# Minibinder mutations at a Micromonosporaceae permease interface

The target was a permease from Micromonosporaceae, possibly just one domain of it. Its binding site was built mostly from loops and strands and mixed aromatic, aliphatic and charged side chains.

Target sequence: MAYSLLVNEPFVLGDAKAVRWVVHPPQDPYGDGYVYAIATELHEDGMTAATIAKVDGIYVDLATTLSGFMESLAADWQGWDGIRTWQSLGRELTIDARHDGRGQVSLGVTLRAPGLDRDDTAWSATTTFVVEAGEEMTRLAADLTHFLRP

Starting 92-residue minibinder: GKALIIIIEDKNGKTAKVVIPIKPGQDFDSPKFNESPVELSYGLIEQQIAAKFNPDDVKGVYINGKEIAPEDLTFAEAEKVVLEVLEELKNQ

In silico complex, binder last:
Amino acid sequence: MAYSLLVNEPFVLGDAKAVRWVVHPPQDPYGDGYVYAIATELHEDGMTAATIAKVDGIYVDLATTLSGFMESLAADWQGWDGIRTWQSLGRELTIDARHDGRGQVSLGVTLRAPGLDRDDTAWSATTTFVVEAGEEMTRLAADLTHFLRP
Amino acid sequence: GKALIIIIEDKNGKTAKVVIPIKPGQDFDSPKFNESPVELSYGLIEQQIAAKFNPDDVKGVYINGKEIAPEDLTFAEAEKVVLEVLEELKNQ
């Protein structure tokens, strides 16, 4: 076993030493709880993409949050049509979710350079993770929810 | 309490509502207060449009009843409207 980092250990989806999505603990750059900053990374063999995603810090509607979105996907284990999408406030992090109707969820995780314009042409990187609907999706959503709680 | 209330409406009558509470006892004269509510408001408008709407069908965006036309929906316009609303809330 490599390390079990008990404090400040990031959230990881995928393989801790290979292809993975990494999320670091939220920071409060304004100090007022309205907007949090989340450092996040995608890792492939020999390639790393990294950005800082701005997310809502106050939970006026849990469905607008990353954790609320993931919990809604888990709740719909039987499936949905098309793609469900969540994006961070500045579009630095996008999650696209598709259900194959056969018990699997494809999570497309896209990182982008920071920007405010919808038509930003800066770099982006995408990795897709397949998660079993039901128990695995439920555990993922719960783990992410616990991790993102301040 | 006081809040920024965002309504998004499309041509078919579909709506979305987002409420951003203003913290009790908020210092409206704080030099930095306006930055995060503006960023949050604009970001949530874009997020809700991307998640729930066809952008071509959006006919109106409102913050506490003040309209931003969809063709004018920019960070700068959202900032202008949010600042107007915050000033009005300050005086209530």

The binder's first helix supplied most of the starting contacts, reaching target Y30, Y34, Q87 and L89, with help from its second strand, a loop and its second helix. All structures and binding effects here were predicted, and none was measured. Every mutation was in the binder, and each design was built on and compared with the reference, the best design up to that point.

## 1. F33Y + Q47L

Binder F33 lay against target Y34, while Q47 rested on target Q87 and hydrogen-bonded to its backbone. The design ranked far worse than the start. It could not be placed on the target with confidence, so no new contacts could be read. Leucine cannot make the glutamine's hydrogen bond, but either mutation could have been responsible.

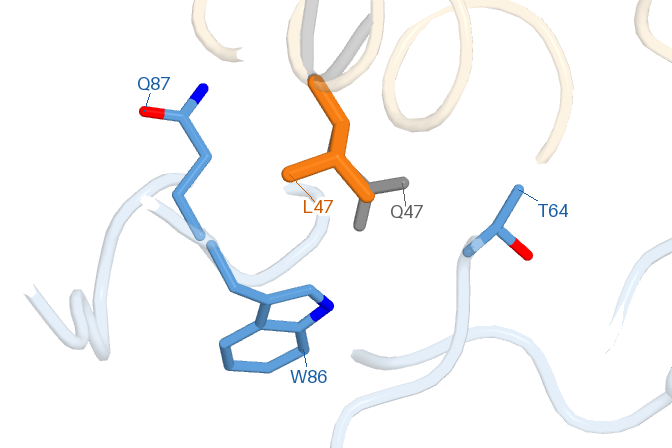
Q47L overlaid on the earlier pose near target T64, W86 and Q87, with the old side chain gray, the new one orange and target residues blue. These views use one predicted model apiece and draw its polar contacts as dashes; a bond that most other predictions lack is treated as absent in the text.

## 2. E35H + A51Q

In the first helix, E35 leaned on target Y30 and A51 only grazed target T85. This pair scored far above the start and became the reference. Q51 packed against target W86, whereas H35 had no consistent partner. Elsewhere, binder Y42 gained a hydrogen bond to target D117, and binder K52 a salt bridge to target D61. Glutamine's longer reach may have helped, though neither mutation was tested alone.

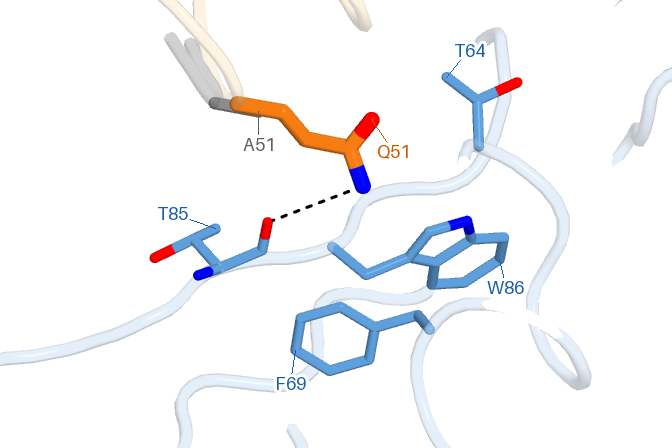
A51Q beside target T64, F69, T85 and W86.

## 3. Q47R

Binder Q47 had touched the target only at Q87. With arginine there, the modelled interaction got stronger, and the mutation was carried forward. R47 kept the Q87 contacts and added a salt bridge to target D56, a hydrogen bond to the target T64 backbone and packing on target W86. A long, positive side chain with several donors probably suited this cluster of acidic and backbone oxygens.

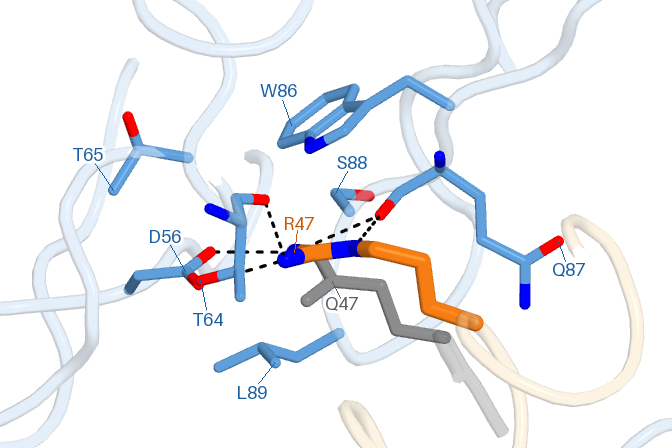
Q47R among target D56, T64, W86, Q87 and their neighbours.

## 4. L40E + E46K

Binder L40 nestled against target Y34, V60 and L89, and E46 formed a salt bridge with target R118. The design was predicted to bind far worse. The binder took a different pose, in which E40 had no lasting contact and K46 met target Y30, D32 and Y34. Putting a charge on a hydrophobic patch and reversing another beside an arginine were both plausible causes.

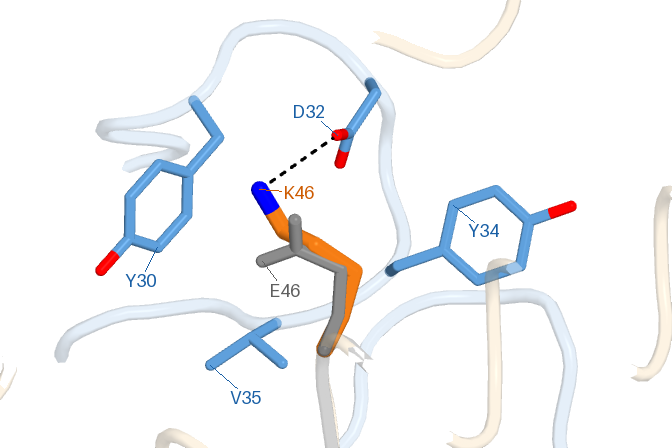
E46K near target Y30, D32, Y34 and V35, with the old binder overlaid on the new pose.

## 5. K23M

From its loop, binder K23 hydrogen-bonded to the backbone of target D32, packed on target Y34 and Y59, and bonded to Y34 through its own backbone. Methionine scored level with the reference and was not kept. M23 retained only the backbone bond to Y34 and the Y59 packing, suggesting that the lysine's charged tip contributed little.

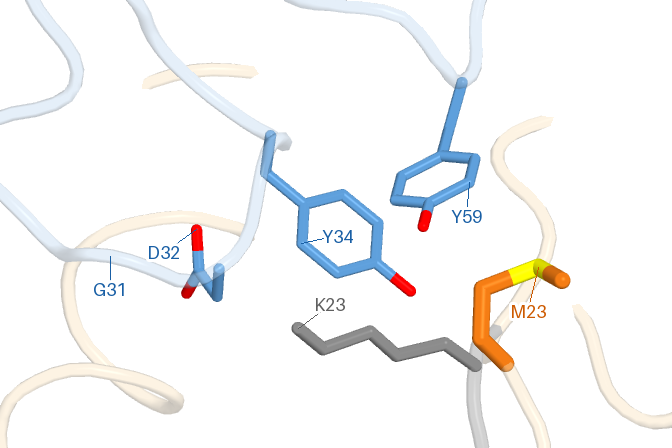
K23M beside target G31, D32, Y34 and Y59.

## 6. P37L + E46L

Binder P37 had no regular contact with the target, and E46 paired with target R118. The design ranked better and took over as the reference. L37 settled against target Y34, while L46 gave up the salt bridge and merely brushed target Q87. Extra hydrophobic cover for the tyrosine, or removal of a helix proline, may have helped, but this comparison could not separate the two mutations.

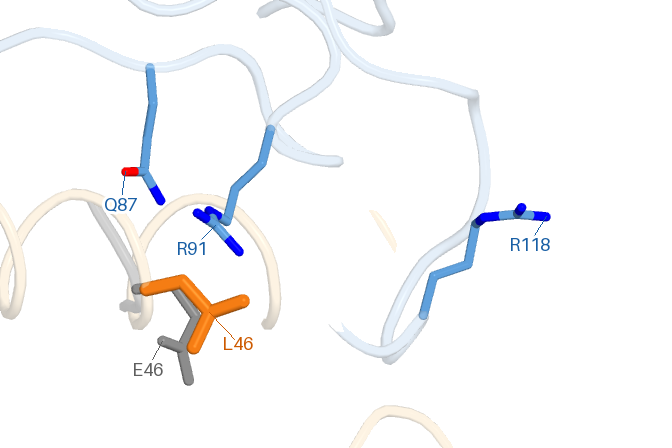
E46L near target Q87, R91 and R118.

## 7. R47Q

Binder R47 linked target D56, T64, W86 and Q87. Returning it to glutamine weakened the modelled interaction. Q47 held only Q87, and binder Q51 lost a hydrogen bond to the target T85 backbone. This mirrored design 3 and supported the value of arginine's reach and charge.

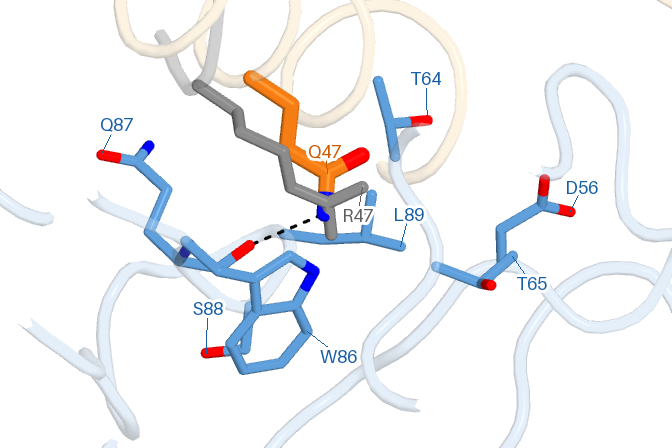
R47Q with target D56, T64, W86 and Q87 nearby.

## 8. I22V + R47N

Binder I22, in the loop, skimmed target Y34, and R47 held its network around target D56. The result scored below the reference. V22 stayed just as marginal, while N47 managed only a hydrogen bond to the target Q87 backbone. The short, neutral asparagine was the likelier cause, although the valine's effect was not isolated.

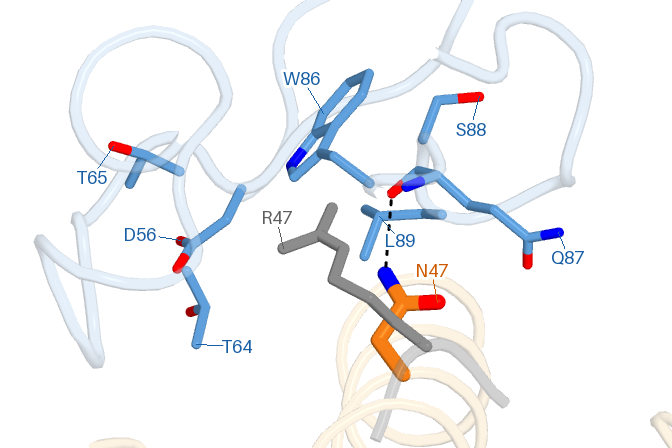
R47N facing target D56, T64, W86 and Q87.

## 9. R47G + F75K

Besides the bonds from R47 to target D56, T64 and Q87, this design involved F75 in the binder's second helix, which packed on target L116 and bonded to target D117 through its backbone. Predicted binding was far worse. G47 made no stable contact, K75 kept only the backbone bond, and binder I20 and P21 lost their contacts with target Y34. Glycine removed the whole arginine network and may also have loosened the helix, with the share due to F75K unknown.

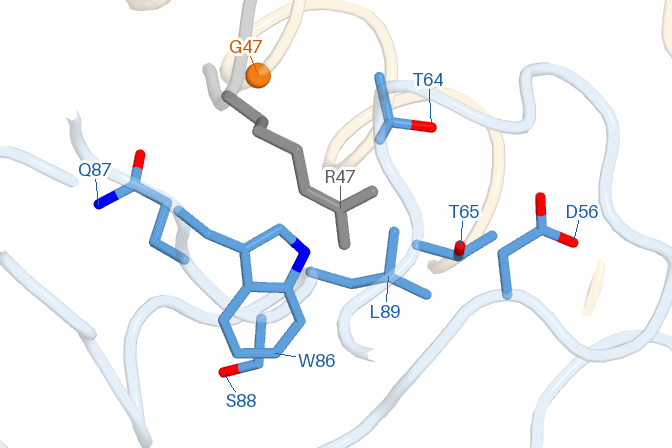
R47G amid target D56, T64, W86 and Q87.

## 10. P21K + F75E

The backbone of binder P21, in the second strand, hydrogen-bonded to target Y34, and F75 touched target L116 and D117. The ranking hardly moved, so the reference stood. K21 formed a backbone-to-backbone bond with target Y59, E75 scarcely reached L116, and binder Q26 and S36 picked up contacts with Y34. Either the old contacts mattered little or the gains offset the losses.

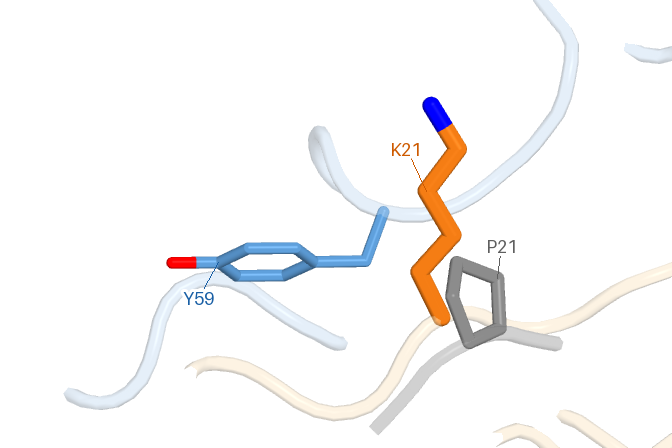
P21K next to target Y59.

## 11. L46E

Binder L46 made only glancing contact with target Q87. Restoring glutamate left predicted binding about the same, and leucine was retained. E46 recovered its salt bridge to target R118, apparently for little net benefit. Since this variant differed from the design 3 reference only by P37L, it pointed to that mutation as the source of the gain in design 6.

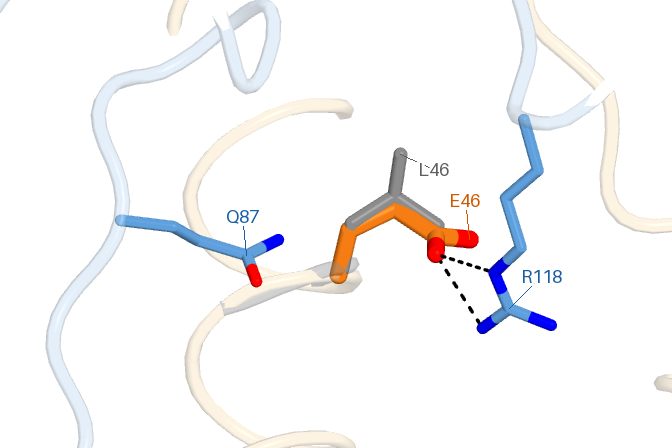
L46E near target Q87 and R118.

## 12. K23Y

Binder K23 touched target D32, Y34 and Y59. Tyrosine ranked worse than the reference. Y23 kept the same contacts as the tolerated methionine, so the local pairings did not explain the difference. Binder R47 did lose one hydrogen bond to target T64, hinting that the bulky ring may have shifted the fit.

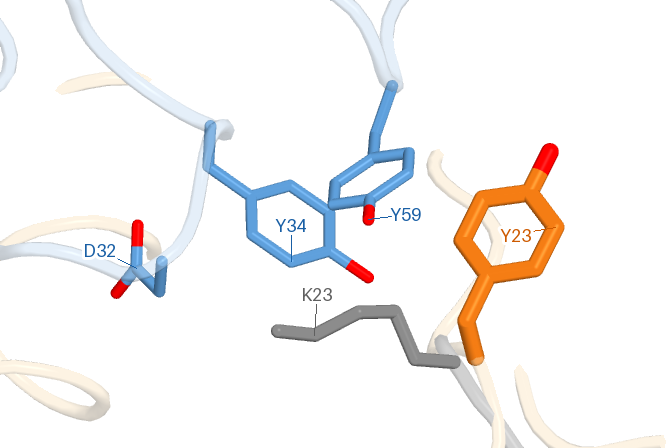
K23Y beside target D32, Y34 and Y59.

## 13. L46R

Binder L46 sat at the edge of the interface, just reaching target Q87. The modelled interaction got weaker with arginine. R46 pressed against target R91, bringing two positive charges together, and binder F75 lost its backbone bond to target D117. Repulsion would explain why this position accepted leucine and glutamate more readily than arginine.

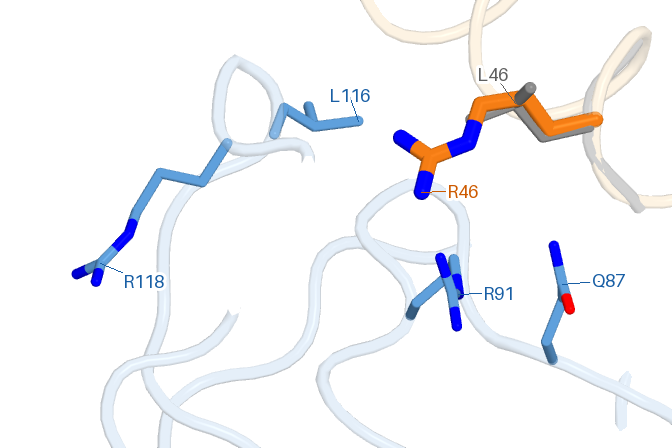
L46R among target Q87, R91, L116 and R118.

## 14. I20R + R47L

Binder I20, in the second strand, rested on target Y34, while R47 supplied the salt bridge to target D56. The pair scored far below the reference. R20 took over the D56 bridge and packed on target I58 and Y59, but L47 only lay against target Q87. Binder P21 and L40 also lost contacts with Y34. A bridge from elsewhere apparently could not make up for the combined losses.

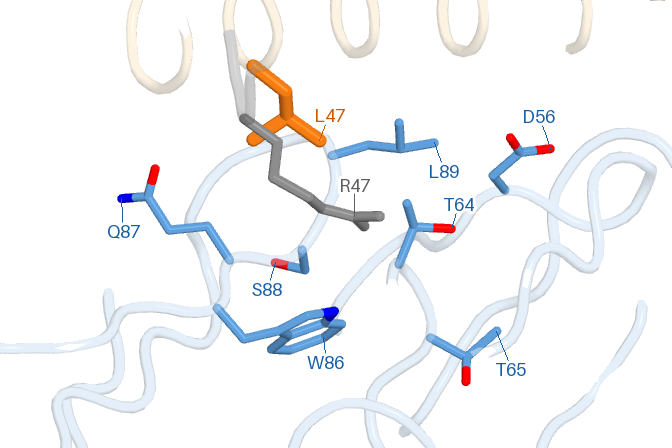
R47L near target D56, T64, W86 and Q87.

## 15. K32W

Binder K32, in the first helix, lay against target Y30. Tryptophan ranked about even with the reference and was not adopted. W32 packed on the same tyrosine and found no further partner, which may be why its larger surface brought no benefit.

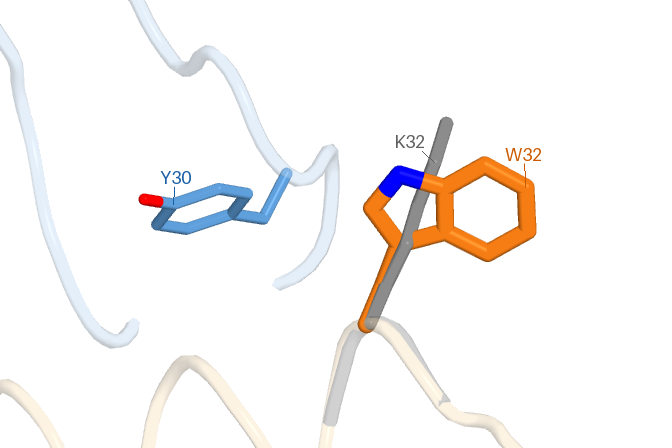
K32W beside target Y30.

## 16. K23G + L40Q

Binder K23 met target D32, Y34 and Y59, and L40 covered target Y34, V60 and L89. The design ranked far worse. The binder adopted another pose, with neither G23 nor Q40 holding a contact. As in design 4, a polar residue at position 40 accompanied a changed pose, suggesting that the leucine helped seat the helix, though both designs carried a second mutation.

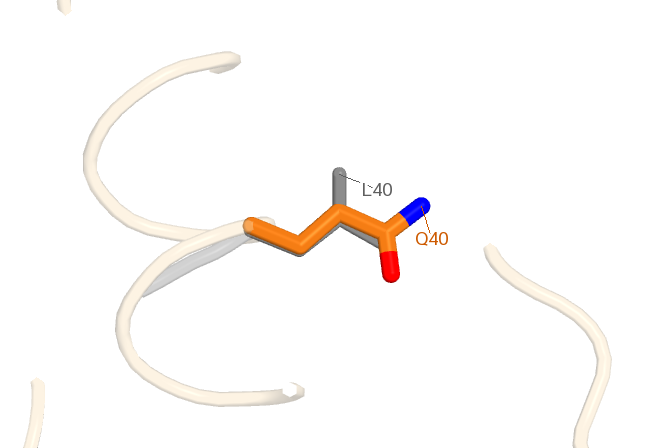
L40Q, with the old binder overlaid on the new pose.

## What the predictions favored

The best overall was design 6, carrying E35H + P37L + E46L + Q47R + A51Q. It ranked far better than the start and had a confidently predicted interface. In that model, binder H35 hydrogen-bonded to target Y30, and Q51 to the target T85 backbone.

Final sequence: GKALIIIIEDKNGKTAKVVIPIKPGQDFDSPKFNHSLVELSYGLILRQIAQKFNPDDVKGVYINGKEIAPEDLTFAEAEKVVLEVLEELKNQ

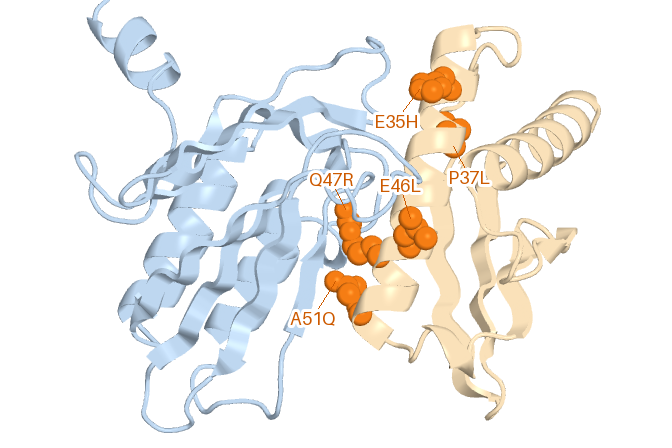
The final complex, with the target pale blue, the binder pale orange and side chains differing from the start as orange spheres.

The predictions favored a binder anchored through its first helix. The clearest preference was for arginine at position 47, joining target D56, T64, W86 and Q87. Leucine was favored at 37, against target Y34, and probably at 40, against target Y34, V60 and L89, with binder I20 and F33 also covering that tyrosine. Histidine at 35 and glutamine at 51 were supported as a pair.

There was more freedom at binder position 23 (lysine or methionine), 32 (lysine or tryptophan) and 46 (leucine or glutamate), and an extra salt bridge did not guarantee a better rank. The predictions argued against replacing R47, placing tyrosine at 23, or putting a positive charge at 46 near target R91 and R118. Less directly, they also disfavored a polar side chain at 40.